Q: The target is a PD(D/E)XK endonuclease domain-containing protein from Acidobacteriota, and the binder is a nanobody, each numbered sequentially along its chain.

Target: MNELAMKIKHAKRRGEWAELRFMAAAAEQGLAVTKPWGEVEHYDFVVEHRAHFVRVQVKSTGFKDRGGYSCSVRGSQGAYVGDPFDFVVVYVVPEDVWFIIPEEIVRGRRSVALYPHLKKSKYRRYLGAWELLRASV

Starting nanobody: QVQLVESGGGLVQAGGTLKLSCAASGSLSSFFSVAWYRQAPGKQRELVASIFSRGFAIYADSVKGRFTISKDNAENTLYLRMNSLKPEDTAVYYCKARLNGRFYSERYWGQGTQVTVSS

The two are predicted to dock like this:
Amino acid sequence: MNELAMKIKHAKRRGEWAELRFMAAAAEQGLAVTKPWGEVEHYDFVVEHRAHFVRVQVKSTGFKDRGGYSCSVRGSQGAYVGDPFDFVVVYVVPEDVWFIIPEEIVRGRRSVALYPHLKKSKYRRYLGAWELLRASV
Amino acid sequence: QVQLVESGGGLVQAGGTLKLSCAASGSLSSFFSVAWYRQAPGKQRELVASIFSRGFAIYADSVKGRFTISKDNAENTLYLRMNSLKPEDTAVYYCKARLNGRFYSERYWGQGTQVTVSS
């Protein structure tokens, strides 16, 4: 139940809360999480598994429109050569679920529409796709 | 150092099939992901398909259901089988690899192979 999170009106506090939720969820998945020093990077965390390191940007959404949840995934189009992060991870607050989405899939888009309850939607395969953050065996 | 060499490109009629190969100098089992990208004239390079650790594969919307990415660890080769080819699939196709335990600076690209689909 995430009703308390939906009451967080300050954007900075809501973002900080989503990051805390990510750290807890990643720990449950056996992933280590490191936050970069400073605020000049375009990612929120480095996620580590078996010495494999990936950079993730954390987003959250609670706004439901036309059966789905819209989440901004804005990046600097054309200005970032070399991929500013590896994944965007989106927390859908009312549903308490995560979408793990490769940067290449969202590159160039302003937003994504997420449908956690639809079996056939554009981003469905990224729902709970924590395996994308793990190293090969 | 990792070297990637693409092959299998060529001219094909619309509706036809091609199979691209990417030979890698390193073991494919040591890569986090391997992928195919393409670049059409006047356009930016775009993802076609990627295969991640443990076999998870992703595809661009424009190729879903027509293209299949696969790898053969014994042959150290990444494949892209392209069925039902369309003129808009015309591009230079590039192989890309990312190593385990490395940041994005450890990404390697092949030289590319031309695919031309005539109508």
């Amino acid at each position: 139940m995430n009703e308390l999170a939906m009451k967080i009106k300050h954007a900075k506090r809501r973002g900080e809360w989503a990051e805390l939720r990510f750290m807890a969820a990643a720990a449950e998945q056996g992933l280590a999480v490191t936050k970069p020093w400073g605020e000049v990077e375009h990612y929120d965390f480095v996620v580590e598994h078996r010495a494999h390191f990936v950079r993730v940007q954390v987003k959250s959404t609670g706004f439901k429109d036309r059966g789905g949840y819209s989440c901004s995934v804005r990046g600097s189009q054309g200005a970032y050569v070399g991929d500013p992060f590896d994944f965007v991870v989106v927390y859908v607050v009312p549903e308490d679920v995560w979408f793990i989405i490769p940067e290449e899939i969202v590159r160039g888009r302003r937003s994504v529409a997420l449908y956690p309850h639809l079996k056939k939607s554009k981003y469905r395969r990224y729902l709970g796709a924590w395996e994308l953050l793990r190293a090969s065996v | 150092q990792v070297q990637l060499v693409e092959s299998g490109g060529g001219l094909v009629q619309a509706g036809g099939t091609l199979k691209l190969s990417c030979a890698a100098s390193g073991s494919l089992s040591s890569f986090f992901s391997v992928a195919w990208y393409r670049q059409a004239p006047g356009k930016q390079r775009e993802l076609v398909a990627s295969i991640f650790s443990r076999g998870f594969a992703i595809y661009a919307d424009s190729v879903k259901g027509r293209f299949t990415i696969s790898k053969d660890n014994a042959e150290n080769t990444l494949y892209l089988r392209m069925n039902s080819l369309k003129p808009e699939d015309t591009a230079v196709y590039y192989c890309k690899a990312r190593l385990n335990g490395r940041f994005y600076s450890e990404r390697y690209w092949g030289q590319g192979t031309q695919v031309t689909v005539s109508s």

A: All structures and binding outcomes here are computed predictions, and none comes from a laboratory measurement.

Q: What does F31→L in the binder's CDR1 do?

A: Predicted affinity stays about the same. Neither side chain keeps a steady contact with the target, which may explain the tolerance. The starting design remains the current lead.

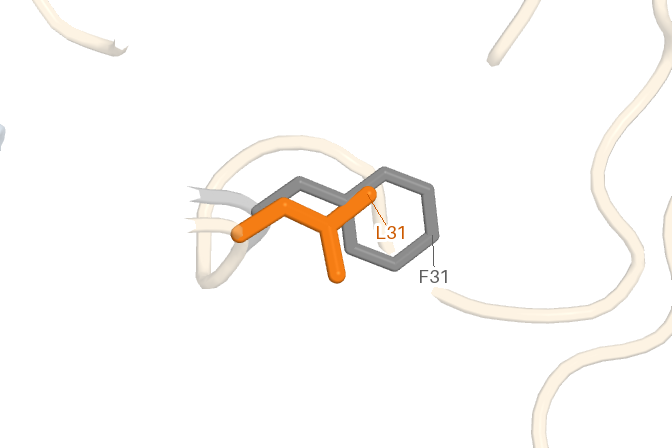
F31→L, with the old side chain gray and the new one orange; target residues, blue in close-ups, are too distant to appear here. These views use one predicted model apiece and draw its polar contacts as dashes; some don't hold up in repeat predictions, and the text doesn't count them.

Q: What about F52→Y/Y104→G, in CDR2 and CDR3?

A: This pair is predicted to improve binding and becomes the current lead. Tyrosine keeps phenylalanine's hydrophobic contacts with target F87, P102 and L132, while its hydroxyl adds a hydrogen bond to target E104. Binder S50 also bonds to E104. Position 104 of the binder has no steady contact before or after, but the two replacements cannot be credited separately.

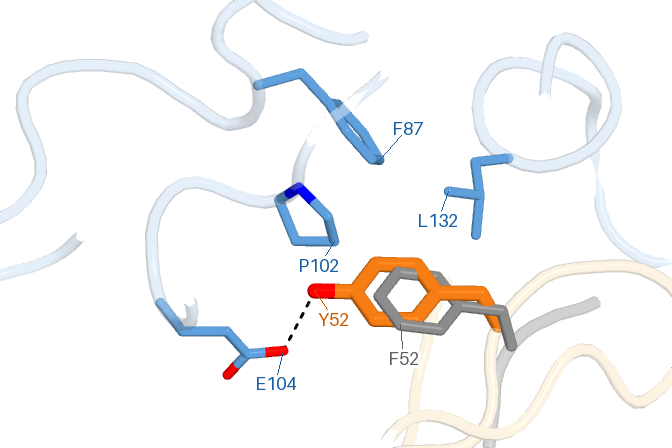
F52→Y with target F87, P102, E104 and L132.

Q: How does Y52→K fare?

A: Predicted affinity falls sharply, and the nanobody no longer takes a reliable pose. Lysine could in principle pair with target E104, but its charged, flexible chain is probably a poor substitute for a ring lying against target F87, P102 and L132.

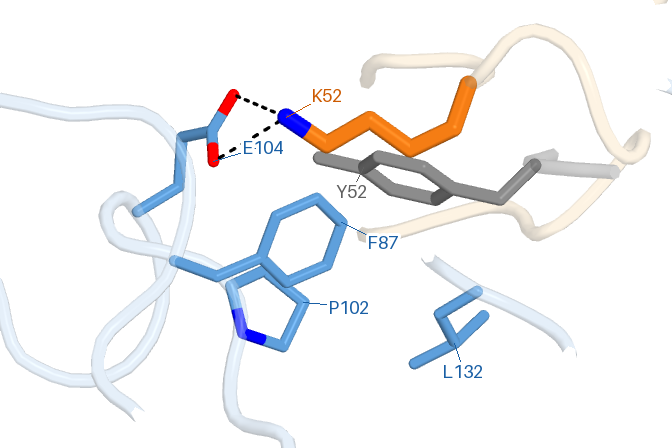
Y52→K with target F87, P102, E104 and L132.

Q: And S53→I, next door in CDR2?

A: Predicted binding is essentially unchanged, so serine stays. Its hydrogen bonds to the backbone of target R134 and A135 give way to isoleucine resting against target H52 and S136, apparently an even trade.

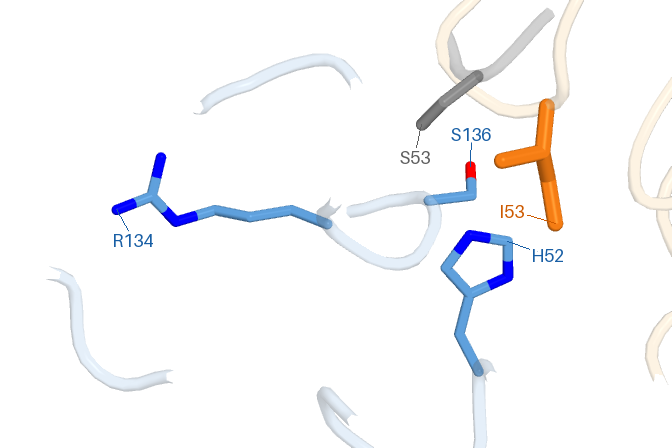
S53→I with target H52, R134 and S136, the old binder overlaid on the new pose.

Q: What happens with Y52→W/A57→D/N100→M, across CDR2 and CDR3?

A: The variant is predicted to impair binding severely. In the current lead, Y52 sits on the hydrophobic patch, the backbone of A57 bonds to target R125, and N100 touches target H52. No dependable pose emerges afterward, so the cause is unclear, though tryptophan may be too bulky.

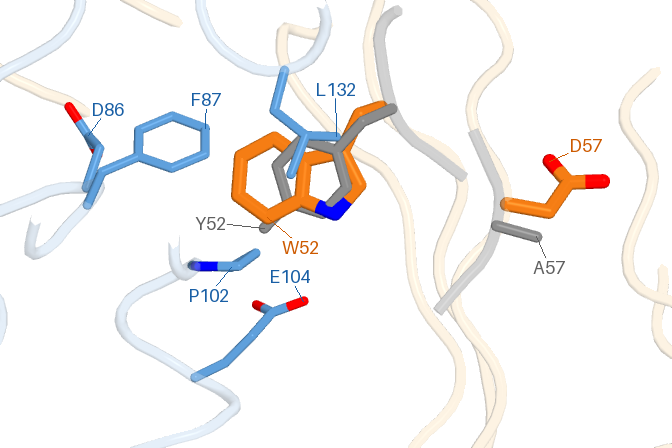
Y52→W/A57→D with target D86, F87, P102, E104 and L132.

Q: What does S29→Y do in CDR1?

A: It leaves predicted affinity about level and is not kept. Serine only grazes S136 and V137 at the target's C-terminus, and the larger tyrosine finds no lasting partner.

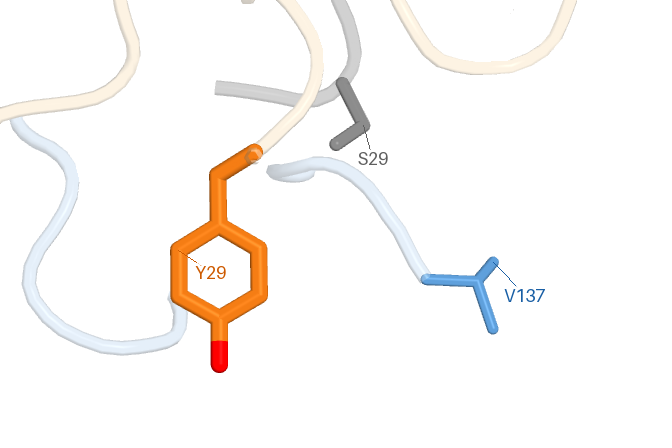
S29→Y with target V137.

Q: How about Y52→K/G101→R, which pairs the lysine with a CDR3 replacement?

A: Predicted affinity falls. K52 forms a salt bridge with target E104 but gives up the hydrophobic patch, while R101 makes a backbone hydrogen bond to target R55. The pose shifts, and binder Y37, L47 and S50 all lose hold of E104. One charge pair seems unable to make up for those losses.

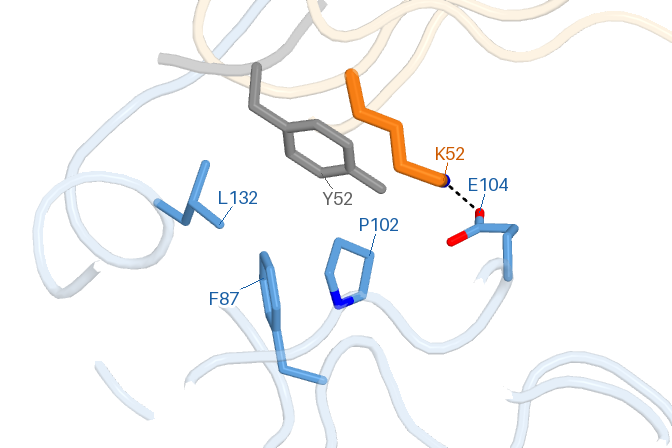
Y52→K with target F87, P102, E104 and L132.

Q: And G101→F by itself?

A: There is no appreciable change in predicted binding. Where glycine only brushes target F53, phenylalanine lies against target F53 and R55 and forms a main-chain hydrogen bond with F53. The contacts do not explain why this brings no gain, and glycine stays.

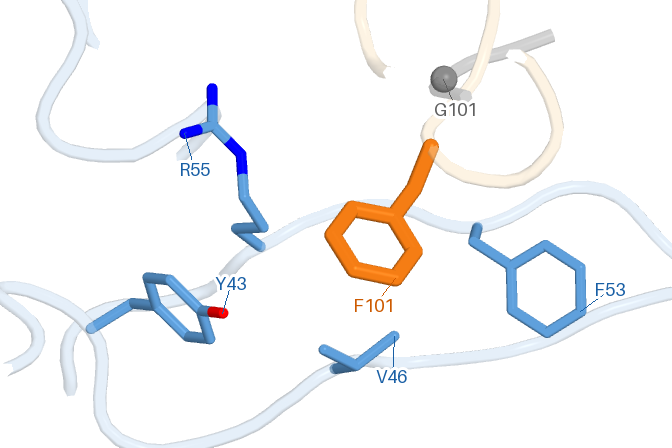
G101→F with target Y43, V46, F53 and R55.

Q: What comes of R107→P in the binder's CDR3?

A: Predicted affinity rises, making this the current lead. Arginine rests against target D83, whereas proline has no steady contact. Elsewhere, binder F32 gains contact with target D86, and binder R54 with target R134. Removing a long, positive side chain from the neighborhood of target R55 may let the interface settle.

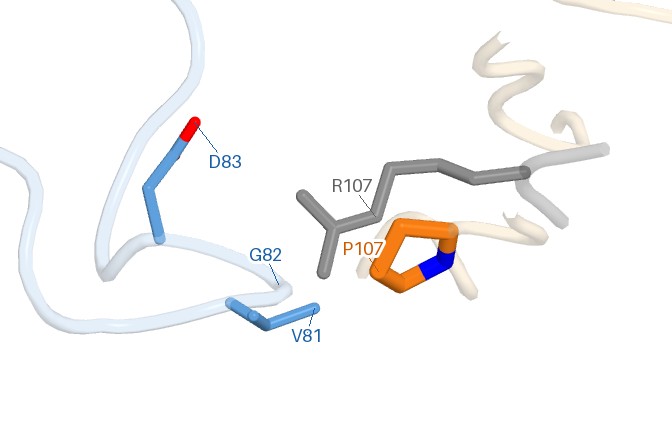
Binder R107→P with target V81, G82 and D83.

Q: What about G55→D/A57→I/R98→K, in CDR2 and CDR3?

A: Together they are predicted to improve binding, and all are carried forward. Binder position 55 still has no steady contact, and position 57 keeps its backbone bond to target R125. K98 retains arginine's salt bridges to target D83 and D86 and stays near target R55, but is no longer close to target R107. Reduced repulsion is a plausible reason, although no variant isolates it.

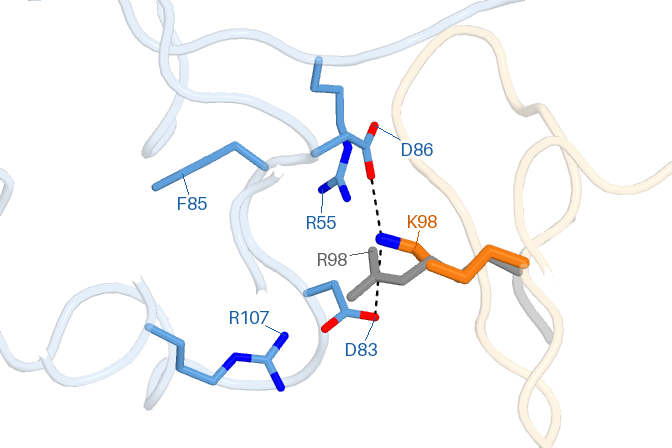
R98→K with target R55, D83, F85, D86 and R107.

Q: How does I58→L/N100→F, in the same two loops, turn out?

A: Predicted affinity falls steeply. L58 keeps isoleucine's contact with target I105 and adds R125 and Y126. F100 lies against target H52 and V54 but lacks asparagine's hydrogen bond to H52, and binder F32 loses its own contact with that histidine. The new ring may intrude on F32, though either replacement could be responsible.

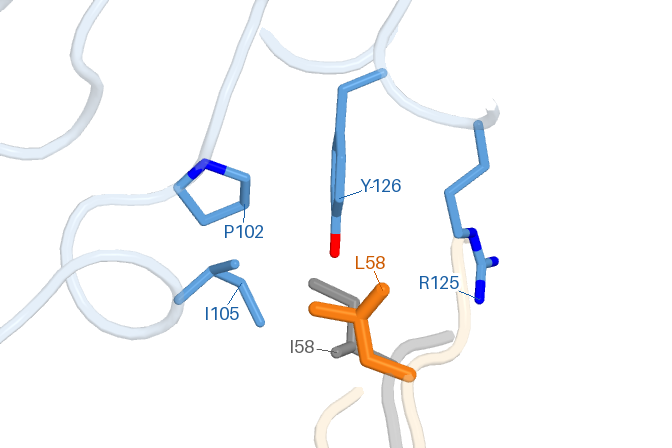
I58→L with target P102, I105, R125 and Y126.

Q: What does P107→V do?

A: Valine is predicted to improve binding, and this variant takes over as the current lead. Proline by now rests on target D83, while valine only skims G82 and D83. The gains lie elsewhere: binder Y37 settles against target E104, binder G101 makes a backbone bond to target R55, and binder R102 forms a salt bridge with target E48. Lifting proline's backbone constraint may let CDR3 fit better.

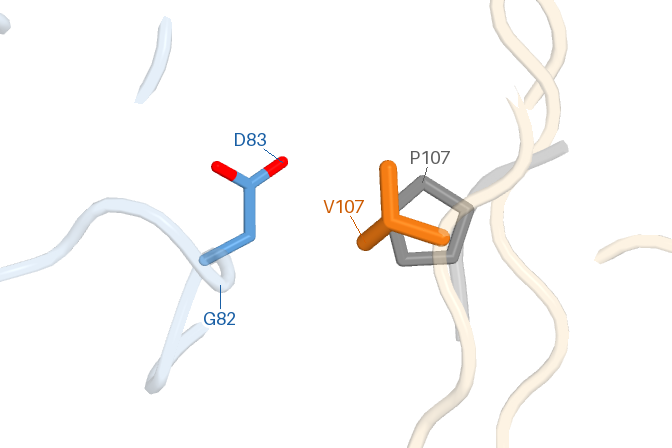
P107→V with target G82 and D83.

Q: And Y52→I/G101→L/G104→Y?

A: Predicted affinity holds roughly steady, so the current lead stands. Isoleucine cannot make tyrosine's hydrogen bond to target E104, but covers target F87, P102 and L132. Binder position 101 keeps its backbone bond to target R55, which position 104 still only grazes. This suggests that a nonaromatic hydrophobe can serve at position 52, unless the other replacements mask a cost.

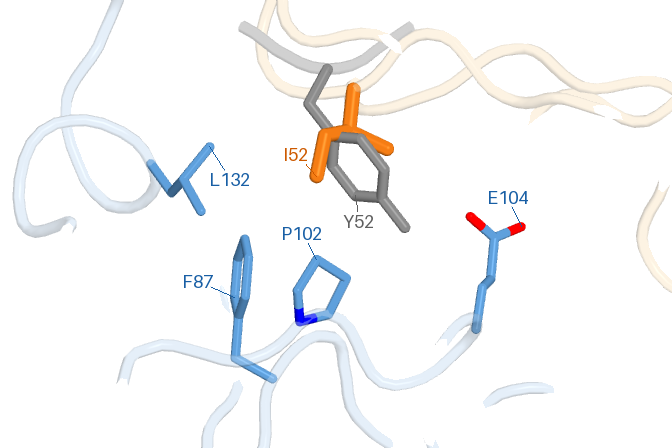
Y52→I with target F87, P102, E104 and L132.

Q: What happens with F32→P/I57→V/G101→I, one in each CDR?

A: This combination is predicted to impair binding. F32 spans target H52, V54, D86 and F87, whereas proline reaches only H52. V57 keeps the backbone bond to target R125, but I101 loses the one to target R55, and binder R54 loses its salt bridge to target E131. The missing ring is a likely contributor, though its effect is not separated from the others.

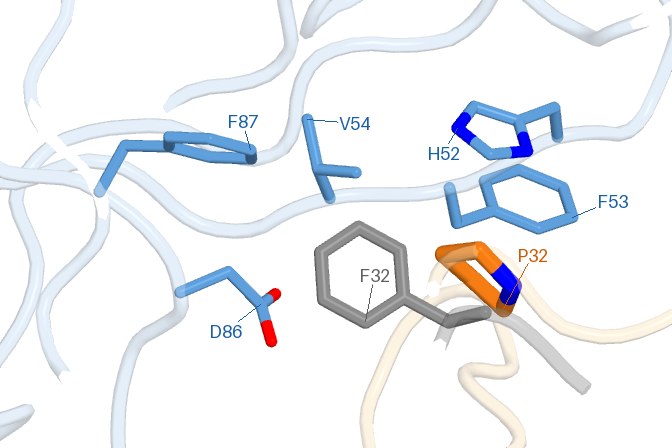
F32→P with target H52, F53, V54, D86 and F87.

Q: How does V107→H compare?

A: Predicted binding is much the same, and valine stays. Histidine presses against target D83 and hydrogen-bonds to it, where valine hardly reaches. Meanwhile, binder K96 loses its salt bridges to target D83 and E104, which may cancel the gain.

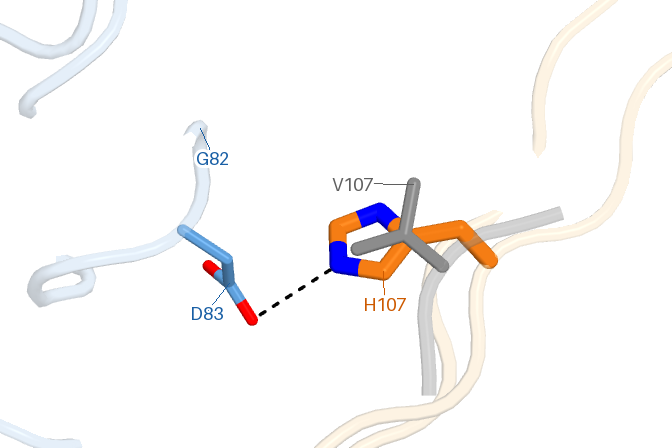
V107→H with target G82 and D83.

Q: What about Y52→H in the binder?

A: Predicted affinity falls a long way. Histidine keeps the hydrogen bond to target E104 and the contact with P102, but no longer reaches F87. Binder Y37 also loses its bonds to target E104 and R107. The smaller, more polar ring apparently covers too little of the hydrophobic patch.

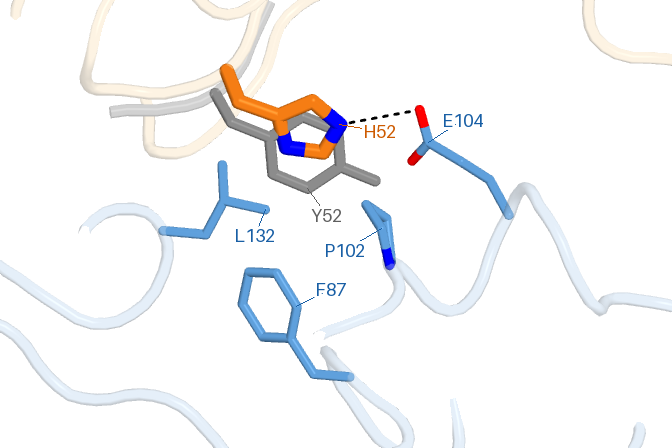
Binder Y52→H with target F87, P102, E104 and L132.

Q: Which design comes out best overall?

A: It is the variant made by P107→V, with a confidently modelled interface and far higher predicted affinity than the start. Relative to the starting nanobody, it carries F52→Y/G55→D/A57→I/R98→K/Y104→G/R107→V.

Final nanobody: QVQLVESGGGLVQAGGTLKLSCAASGSLSSFFSVAWYRQAPGKQRELVASIYSRDFIIYADSVKGRFTISKDNAENTLYLRMNSLKPEDTAVYYCKAKLNGRFGSEVYWGQGTQVTVSS

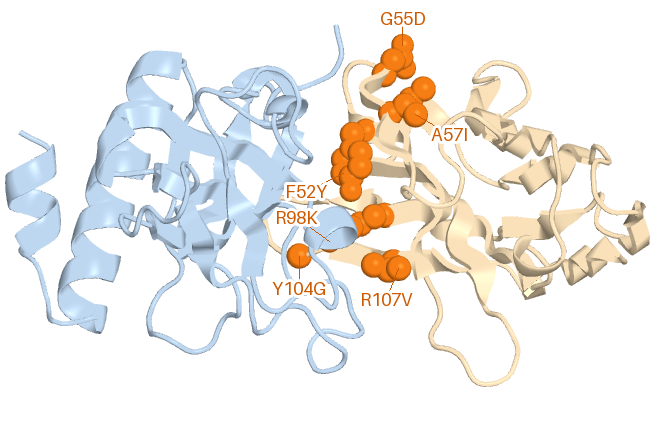
The final complex, with the target pale blue, the binder pale orange and the side chains that differ from the start as orange spheres.

Q: What does this target want from a binder?

A: The predictions favor a hydrophobic center with polar partners around it. Binder position 52 needs to cover target F87 and P102. Tyrosine does so while bonding to target E104, and isoleucine is tolerated in combination. Around it, binder F32 spreads its ring over target H52, V54 and F87, while binder F56 and I58 cover the surface around target I105, Y126 and L132.

Among the polar contacts, binder Y37, S50 and K96 converge on target E104. Positive side chains meet the target's acids, with binder R54 at E131, K96 at D83, K98 at D86 and R102 at E48, and binder D61 pairs with target K122. Most of these roles rest on the modelled structure alone. In CDR3, the favored design keeps a hydrogen-bonding asparagine at 100, and at 107 valine or histidine does better than proline or arginine. The replacements at binder positions 29, 31 and 53 make little difference.

The predictions argue against lysine or histidine at binder position 52. Less certainly, since they appear only in combinations, they also disfavor tryptophan there, proline at 32 and large hydrophobes at 100. A new contact is worth pursuing only if the packing on target F87 and the network around target E104 largely survive it.